# Shaping a minibinder for a Bacteroidota HIT domain protein

The binder covers a surface of a HIT domain-containing protein from Bacteroidota where loops meet a helix near the C-terminus. Proline, leucine, isoleucine and methionine lie there alongside glutamates and lysines.

Target sequence: MACPFCDKRVQDGFLSSENFVAIYNIAPVLPGHSLIIPKKHVESLFDFTDAEVAEFMVLGRKVAFLLTKALNTDAFDWAIQEKEAAGQSVPHVHMHVVPRKVGDLPNPGDWYQELEKSEVHIDSANRKKLNPEEMNSIVTMLRKKAAELNL

The starting design has 63 residues and meets this surface with two helices.

Starting sequence: SPLRLEQMIGEEIVGMAEDQLKSTSSKDDAQGIRDAIKYFRKKLKKTKVAVAKEEAAEAKANQ

Modelled complex:
Amino acid sequence: MACPFCDKRVQDGFLSSENFVAIYNIAPVLPGHSLIIPKKHVESLFDFTDAEVAEFMVLGRKVAFLLTKALNTDAFDWAIQEKEAAGQSVPHVHMHVVPRKVGDLPNPGDWYQELEKSEVHIDSANRKKLNPEEMNSIVTMLRKKAAELNL
Amino acid sequence: SPLRLEQMIGEEIVGMAEDQLKSTSSKDDAQGIRDAIKYFRKKLKKTKVAVAKEEAAEAKANQ
């Protein structure tokens, strides 16, 4: 089966660096739920060089800044699930970045349970997916916001 | 719930579009943004009705 994160159409995201790209999640658990992925197929965080780890985290911070500004909040969560035992369902490194607002979920920690549910049902026909118009609108607006913020 | 999430995402889309309309000077671009706002507001209105029905049903079931 071909890796979905290696698809160039999927990698047409809203912010990038030399080796990484930020994409909007087609099945977000909360508004703004985004992913940062390496452009090449890397399955483990341990296969990044130190320079790539630094680049990954710097892009992560830029994405968190962008998303919090775009959604008018100052809070976010992020997570990397390394391998299947930690909940990774696509064998390609991805960092989740999820902007947060007071009251978005009953408890602040509930977002991770929603994330685990989303990963378990990745191939389900019942999984809520954004349609192409929604994806294009969000990505276009995030690109414009990133330009406004000189990112 | 899936419907509540759909409402939240619709609100995100409309909110970002409204914010960007304020900084858009091109007449054609601004009209495109206004058209998108109309489309997503109409969809969001239907979603809010569905959420209200879902919440009313849940409240009755939990008595």
């Amino acid at each position: 089966m071909a890796c979905p994160f290696c698809d160039k159409r999927v990698q047409d995201g809203f912010l990038s660096s030399e080796n990484f790209v930020a994409i909007y999640n087609i099945a977000p658990v909360l508004p703004g739920h985004s992913l940062i992925i390496p452009k090449k197929h890397v399955e483990s965080l341990f296969d990044f060089t130190d320079a790539e780890v630094a680049e990954f985290m710097v892009l992560g911070r830029k994405v968190a800044f962008l998303l919090t500004k775009a959604l008018n909040t100052d809070a976010f969560d992020w997570a990397i699930q390394e391998k299947e035992a930690a909940g990774q369902s696509v064998p390609h490194v991805h960092m989740h970045v999820v902007p947060r607002k007071v009251g978005d979920l009953p408890n602040p920690g509930d977002w991770y349970q929603e994330l685990e549910k989303s990963e378990v049902h990745i191939d389900s026909a019942n999984r809520k997916k954004l349609n192409p118009e929604e994806m294009n609108s969000i990505v276009t607006m995030l690109r414009k916001k990133a330009a406004e913020l000189n990112l | 719930s899936p419907l509540r999430l759909e409402q939240m995402i619709g609100e995100e889309i409309v909110g970002m579009a409204e914010d960007q309309l304020k900084s858009t000077s091109s007449k054609d671009d601004a009209q495109g943004i206004r058209d998108a706002i109309k489309y997503f507001r109409k969809k969001l209105k239907k979603t809010k009705v569905a959420v209200a029905k879902e919440e009313a049903a849940e409240a009755k079931a939990n008595q």

All structures and outcomes are computed rather than measured, with each effect judged by comparing how predicted interfaces rate. Each variant is built on, and compared with, the best design so far, called the template.

## L5Y, E6W and K43T

On the binder's first helix, Leu5 touches target Val29 and Leu30, and Glu6 pairs with target Lys128. On the second, Lys43 pairs with target Glu134. What do two aromatics and a threonine do here?

Prediction: The variant ranks lower and has no reliable pose. Removing two salt bridges may contribute, but the mutations cannot be judged separately.

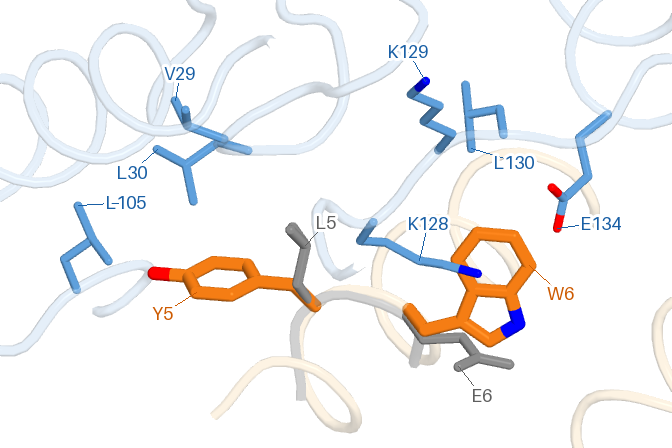
L5Y and E6W laid onto the template's pose near target Val29, Leu30 and Lys128, with old side chains gray, new ones orange and target residues blue. Each close-up shows one of several predicted models, with close polar atoms joined by dashes; some don't hold up in repeat predictions, and the text doesn't count them.

## K43L

Can leucine replace binder Lys43, the salt-bridge partner of target Glu134?

Prediction: Computed binding goes down, and the binder's placement becomes uncertain. The positive charge probably matters beside this acidic stretch of the target.

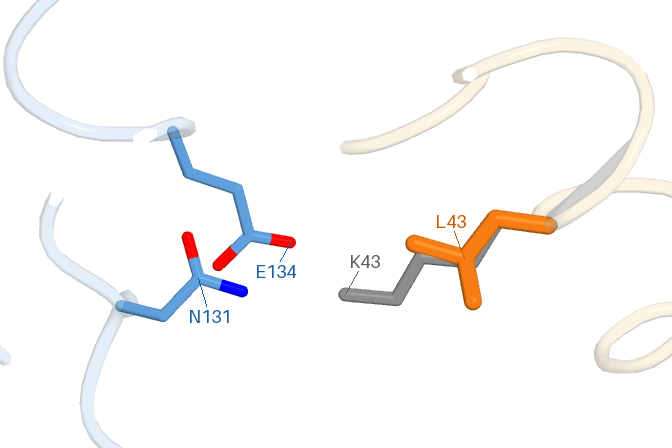
K43L laid onto the template's pose, beside target Asn131 and Glu134.

## E6A and S23A

Binder Glu6 pairs with target Lys128, while Ser23, at the other end of the first helix, hydrogen-bonds to target Glu148. What if both become alanine?

Prediction: The calculation disfavors the pair and settles on no clear pose. Alanine can make neither polar interaction, so either loss could be responsible.

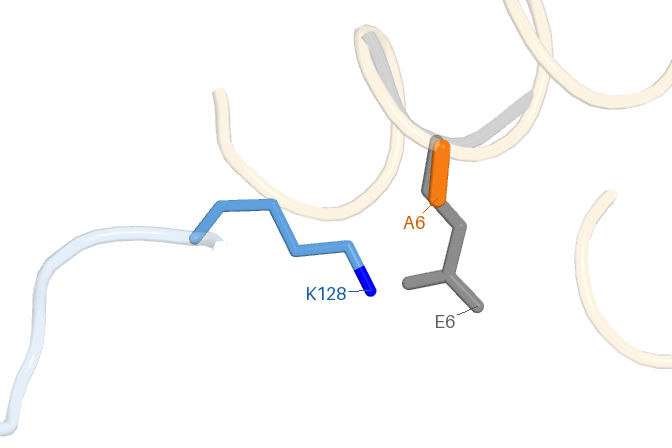
E6A superimposed on the template's pose, near target Lys128.

## L5K, D19L and Q20R

Binder Leu5 rests on target Val29 and Leu30, and Asp19 has no steady partner. Binder Gln20 touches target Met141 and Lys144 and hydrogen-bonds to the Met141 backbone. How does a more positive first helix fare?

Prediction: It is less likely to bind, by the model, and the starting design remains the template. Arg20 might be repelled by target Lys144, but there is no dependable structure to check.

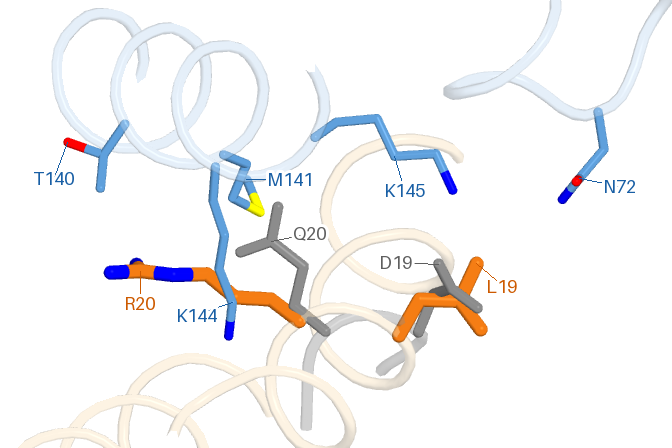
Q20R and D19L laid onto the template's pose, near target Asn72, Met141 and Lys144.

## E12M

Binder Glu12, midway along the first helix, lies against target Pro31 and Leu71. What happens with methionine in its place?

Prediction: The predicted gain is large, and this variant becomes the template. Met12 keeps both contacts and adds target Ile138. Binder Ile13 now reaches target Met141 and binder Met16 reaches target Leu142, while Glu6 stops packing against target Lys128. Burying a carboxylate among nonpolar groups strips away its water without compensation, so a flexible, uncharged chain probably suits this patch better.

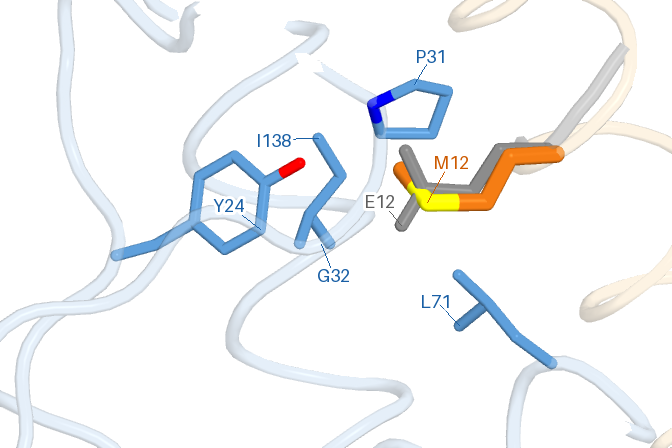
E12M among target Pro31, Leu71 and Ile138.

## L5A, M16Y and F40I

Binder Leu5 covers target Val29 and Leu30, Met16 meets target Met141 and Leu142, and Phe40 lies along target Glu133, Glu134 and Ser137. What comes of resizing all three?

Prediction: Computed binding falls sharply, with no trustworthy pose. Alanine and isoleucine may leave gaps, or tyrosine may crowd the center.

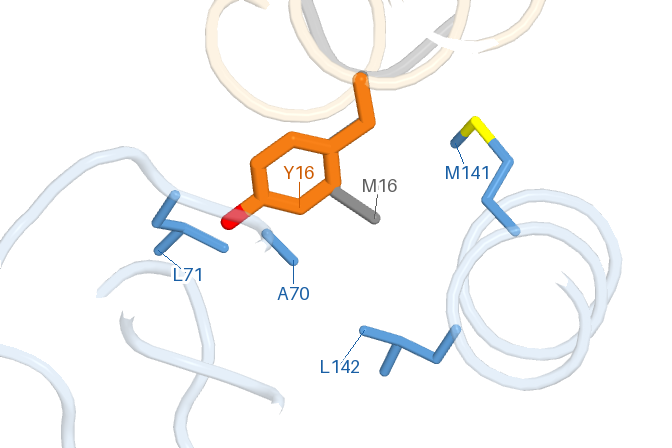
M16Y placed on the template's pose, among target Ala70, Leu71, Met141 and Leu142.

## M16I, Y39R and K43H

Binder Met16 touches target Met141 and Leu142. On the second helix, Tyr39 leans on target Glu133 and Lys43 pairs with target Glu134. How do isoleucine, arginine and histidine compare?

Prediction: Together they rank far lower, and the docking is unresolved. Branched isoleucine may lack methionine's reach, and mostly neutral histidine may substitute poorly for lysine.

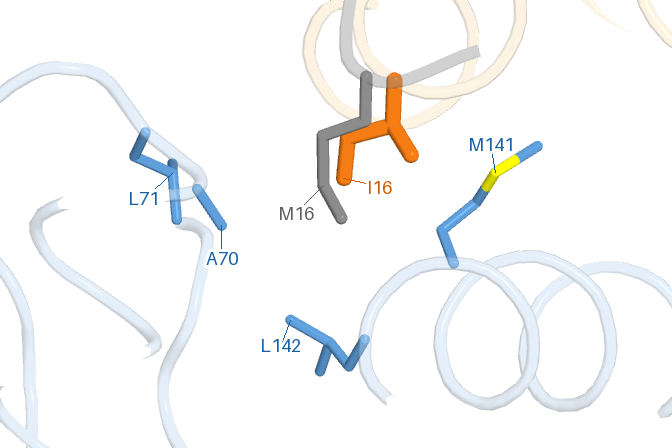
M16I with target Ala70, Leu71, Met141 and Leu142.

## T24Q

Thr24, in the binder's connecting loop, hydrogen-bonds to target Lys144. Does a longer polar side chain change anything?

Prediction: The ranking is about the same, so the template keeps threonine. Gln24 only grazes Lys144, and binder Met16 loses target Leu142. The hydrogen bond seems to contribute little.

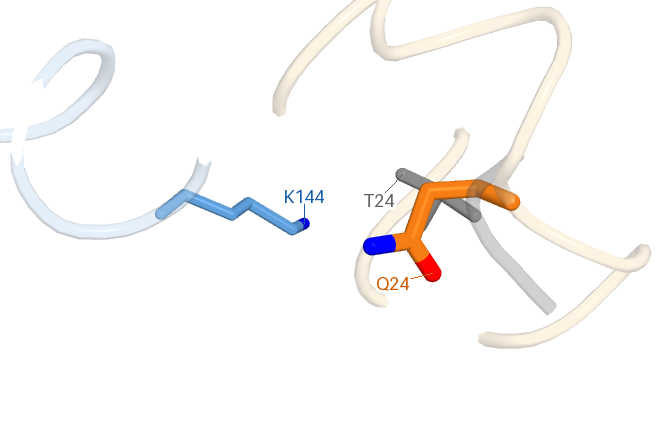
T24Q beside target Lys144.

## I9F and Y39H

Binder Ile9 sits against target Pro31 and Leu130, and Tyr39 against target Glu133. What follows from phenylalanine and histidine here?

Prediction: A large predicted loss follows, leaving the pose in doubt. Phenylalanine may be too bulky for position 9, though His39 could share the blame.

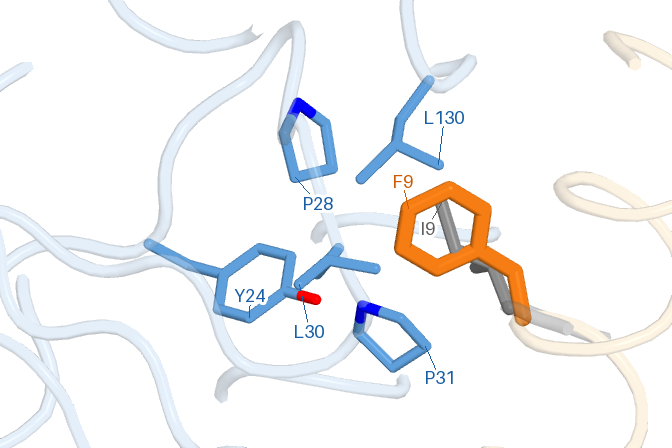
I9F near target Pro28, Pro31 and Leu130.

## T24D

What if binder Thr24, hydrogen-bonded to target Lys144, becomes a negatively charged aspartate?

Prediction: Computed binding holds roughly level, and the mutation is not kept. Asp24 forms a salt bridge with Lys144, while binder Met16 again loses target Leu142. Water may compete for polar contacts at this loop, making threonine, glutamine and aspartate nearly interchangeable.

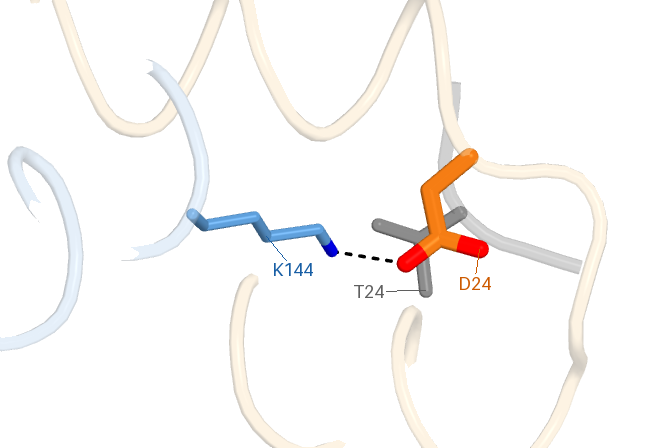
T24D beside target Lys144.

## I33F and A36I

On the binder's second helix, Ile33 only brushes target Lys144, and Ala36 makes no lasting contact. What do larger nonpolar side chains do?

Prediction: The calculation favors them, and both enter the template. Phe33 lies against target Met141 and Lys144, and Ile36 against target Ser137 and Met141. Binder Met16 trades target Leu142 for Ala70, Leu71 and Ile138, while binder Ile9 and Gln20 lose target Leu130 and Lys144, respectively. Fuller burial of Met141 plausibly explains the gain, which belongs to the pair.

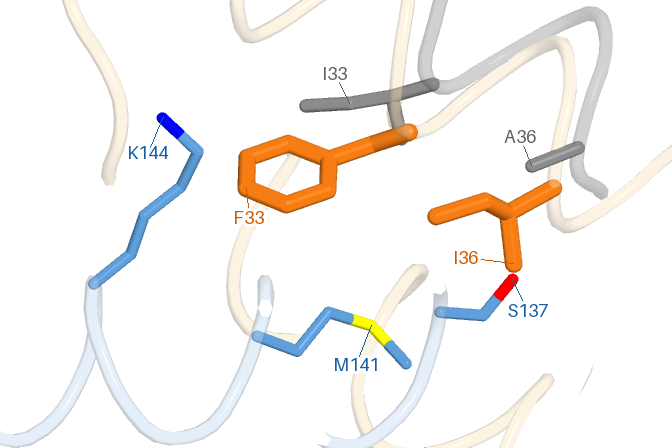
I33F and A36I with target Ser137, Met141 and Lys144.

## M8Q, Q20S and F40L

Binder Met8 touches target Pro31 and Asp104, Gln20 hydrogen-bonds to the backbone of target Met141, and Phe40 covers target Glu133 and Glu134. Can glutamine, serine and leucine do these jobs?

Prediction: By the model, this variant is far less likely to bind, and no definite arrangement emerges. Each replacement is smaller or more polar, so lost packing is a plausible cause.

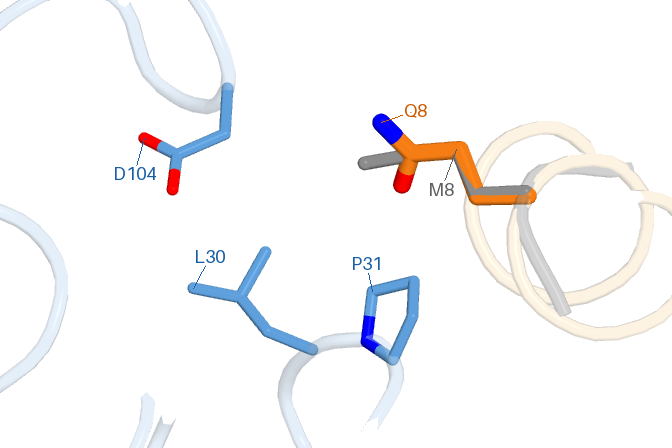
M8Q near target Leu30, Pro31 and Asp104.

## M8W

How does tryptophan fare where binder Met8 meets target Pro31 and Asp104?

Prediction: It ranks lower. Trp8 keeps Pro31 but exchanges Asp104 for target Leu30, and binder Ile9 regains target Leu130. A rigid ring may follow these loops less well than methionine, though the contacts give no clear explanation.

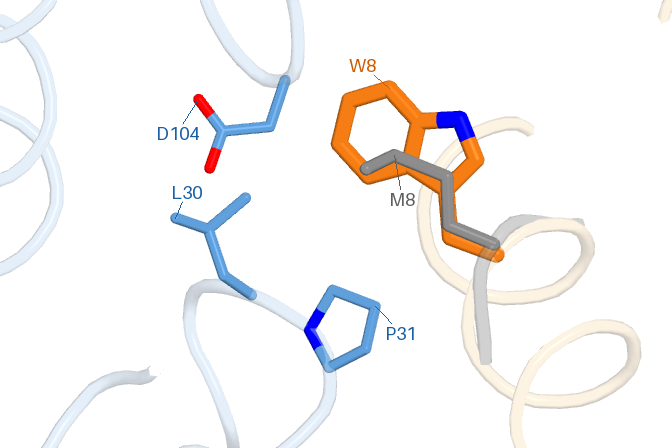
M8W with target Leu30, Pro31 and Asp104.

## M12I and Q20W

Binder Met12 contacts target Pro31, Leu71 and Ile138, while Gln20 touches target Met141 and bonds to its backbone. What about a branched chain at one site and a broad ring at the other?

Prediction: The combination is strongly disfavored by the calculation and cannot be placed reliably. Isoleucine may fit the nonpolar patch poorly, or tryptophan may need too much room.

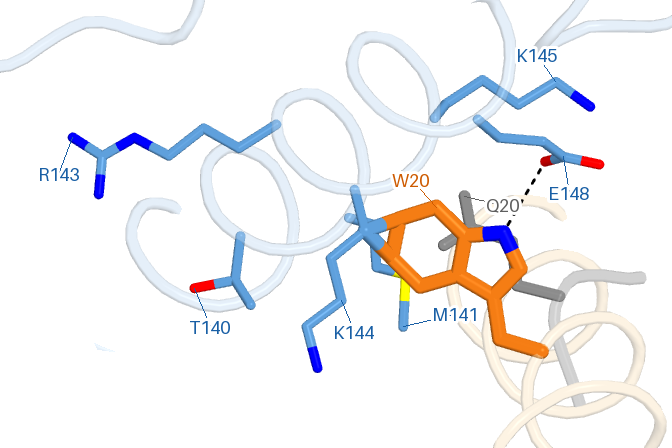
Q20W near target Met141, Lys144, Lys145 and Glu148.

## I9W and M16N

Binder Ile9 touches target Pro31, and Met16 nestles among target Ala70, Leu71, Ile138 and Met141. What if the first grows and the second turns polar?

Prediction: Computed binding drops steeply, without a credible pose. Crowding at position 9 and an amide in nonpolar surroundings at position 16 are both possible causes.

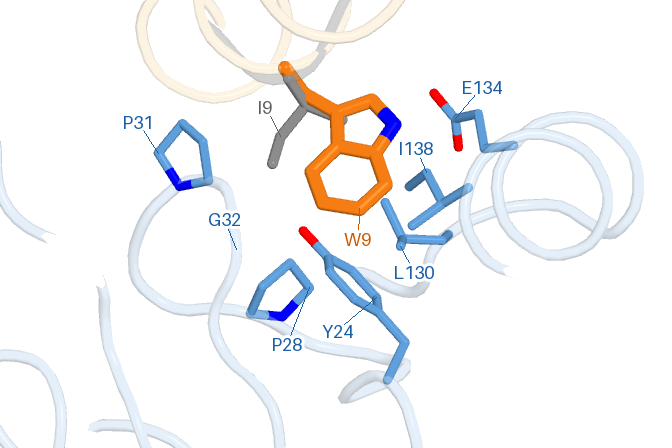
I9W laid onto the template's pose, near target Pro28, Pro31, Leu130 and Ile138.

## F40D

Binder Phe40 lies across target Glu133 and Glu134. Does aspartate suit these polar neighbors?

Prediction: The result is a predicted loss. Asp40 finds no steady partner. Binder Met16, Ile36 and Tyr39 lose target Leu71, Ser137 and Glu133, respectively, although Ile9 recovers target Leu130. A ring can rest on the glutamates' carbon chains, whereas a short acid probably gives up that packing and is repelled.

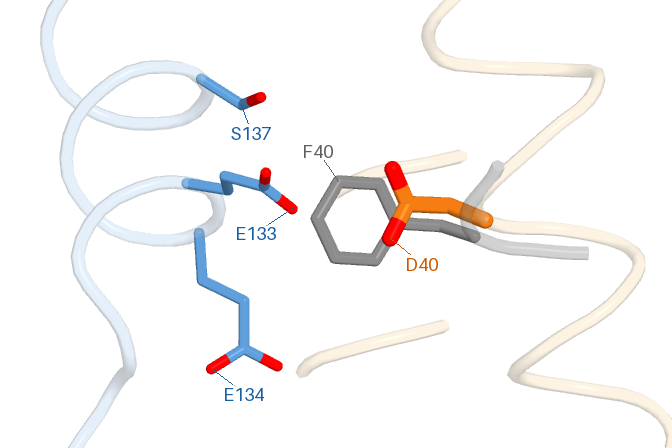
F40D with target Glu133, Glu134 and Ser137.

## D29N

Asp29, on the binder's second helix, rests against target Lys144 in a salt bridge. What does its neutral counterpart do?

Prediction: The variant ranks below the template. Asn29 makes only a hydrogen bond to Lys144, and binder Tyr39 loses target Glu133. Since the shape hardly changes, the charge is probably what counts.

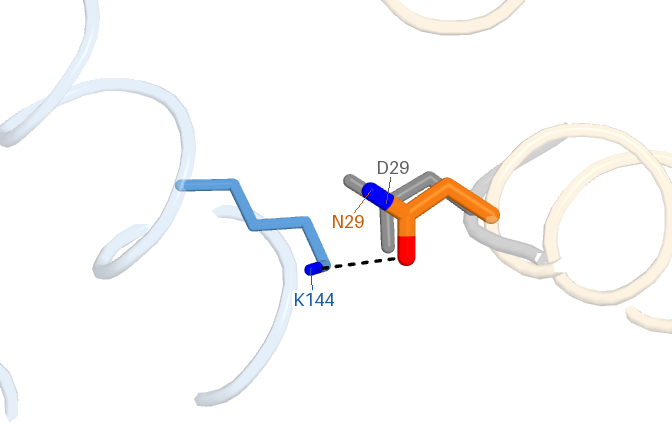
D29N beside target Lys144.

## Q20L, G32E and Y39E

Binder Gln20 touches target Met141 and bonds to its backbone, Gly32 has no steady contact, and Tyr39 leans on target Glu133. What do a leucine and two glutamates bring?

Prediction: Computed binding goes up, and all three mutations are kept. Leu20 lies against target Met141, Lys144 and Lys145. Binder Glu32 skims target Thr140, and Glu39 sits near the like charge of target Glu133. Binder Ile9 regains target Leu130 and Ser23 bonds to target Glu148, while Met16 loses target Leu71 and Ile138. Leucine's packing may outweigh the lost backbone bond and the repulsion, but no variant tests it alone.

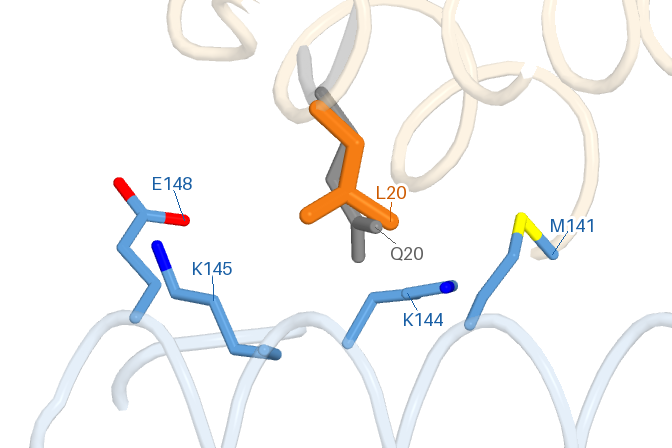
Q20L with target Met141, Lys144, Lys145 and Glu148.

## The resulting design

The best design carries E12M, Q20L, G32E, I33F, A36I and Y39E. It ranks far above the start, and its interface is predicted with confidence.

Final sequence: SPLRLEQMIGEMIVGMAEDLLKSTSSKDDAQEFRDIIKEFRKKLKKTKVAVAKEEAAEAKANQ

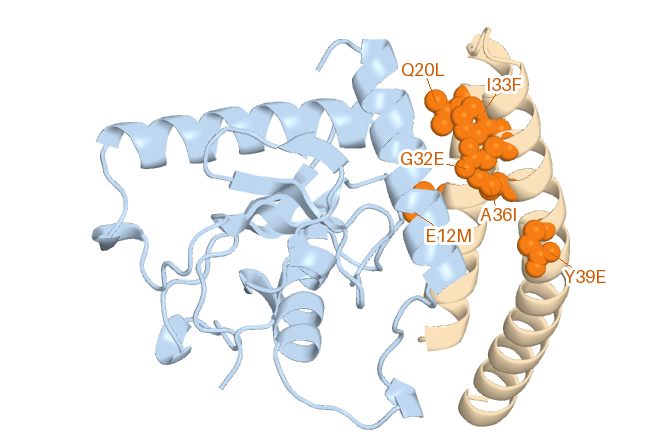
The final complex, with the target pale blue, the binder pale orange and side chains that differ from the start as orange spheres.

## What does this target want from a binder?

The predictions favor a nonpolar center. The clearest case is methionine at binder position 12, facing target Pro31, Leu71 and Ile138. Binder Ile13, Met16, Leu20, Phe33 and Ile36 surround target Met141, though the last three are supported only by combined mutations. Binder Leu5, Met8 and Ile9 cover the target loop from Val29 to Pro31.

Around that center, the calculation prefers aspartate at binder position 29 for target Lys144, and phenylalanine at 40 and lysine at 43 for target Glu133 and Glu134. Binder position 24 accepts each polar residue tried.

The predictions argue against acids at binder positions 12 and 40, tryptophan at 8, and removing the charge at 29 or 43. Less certainly, because these come with other mutations, they also disfavor aromatic rings at position 9 and replacing Met16.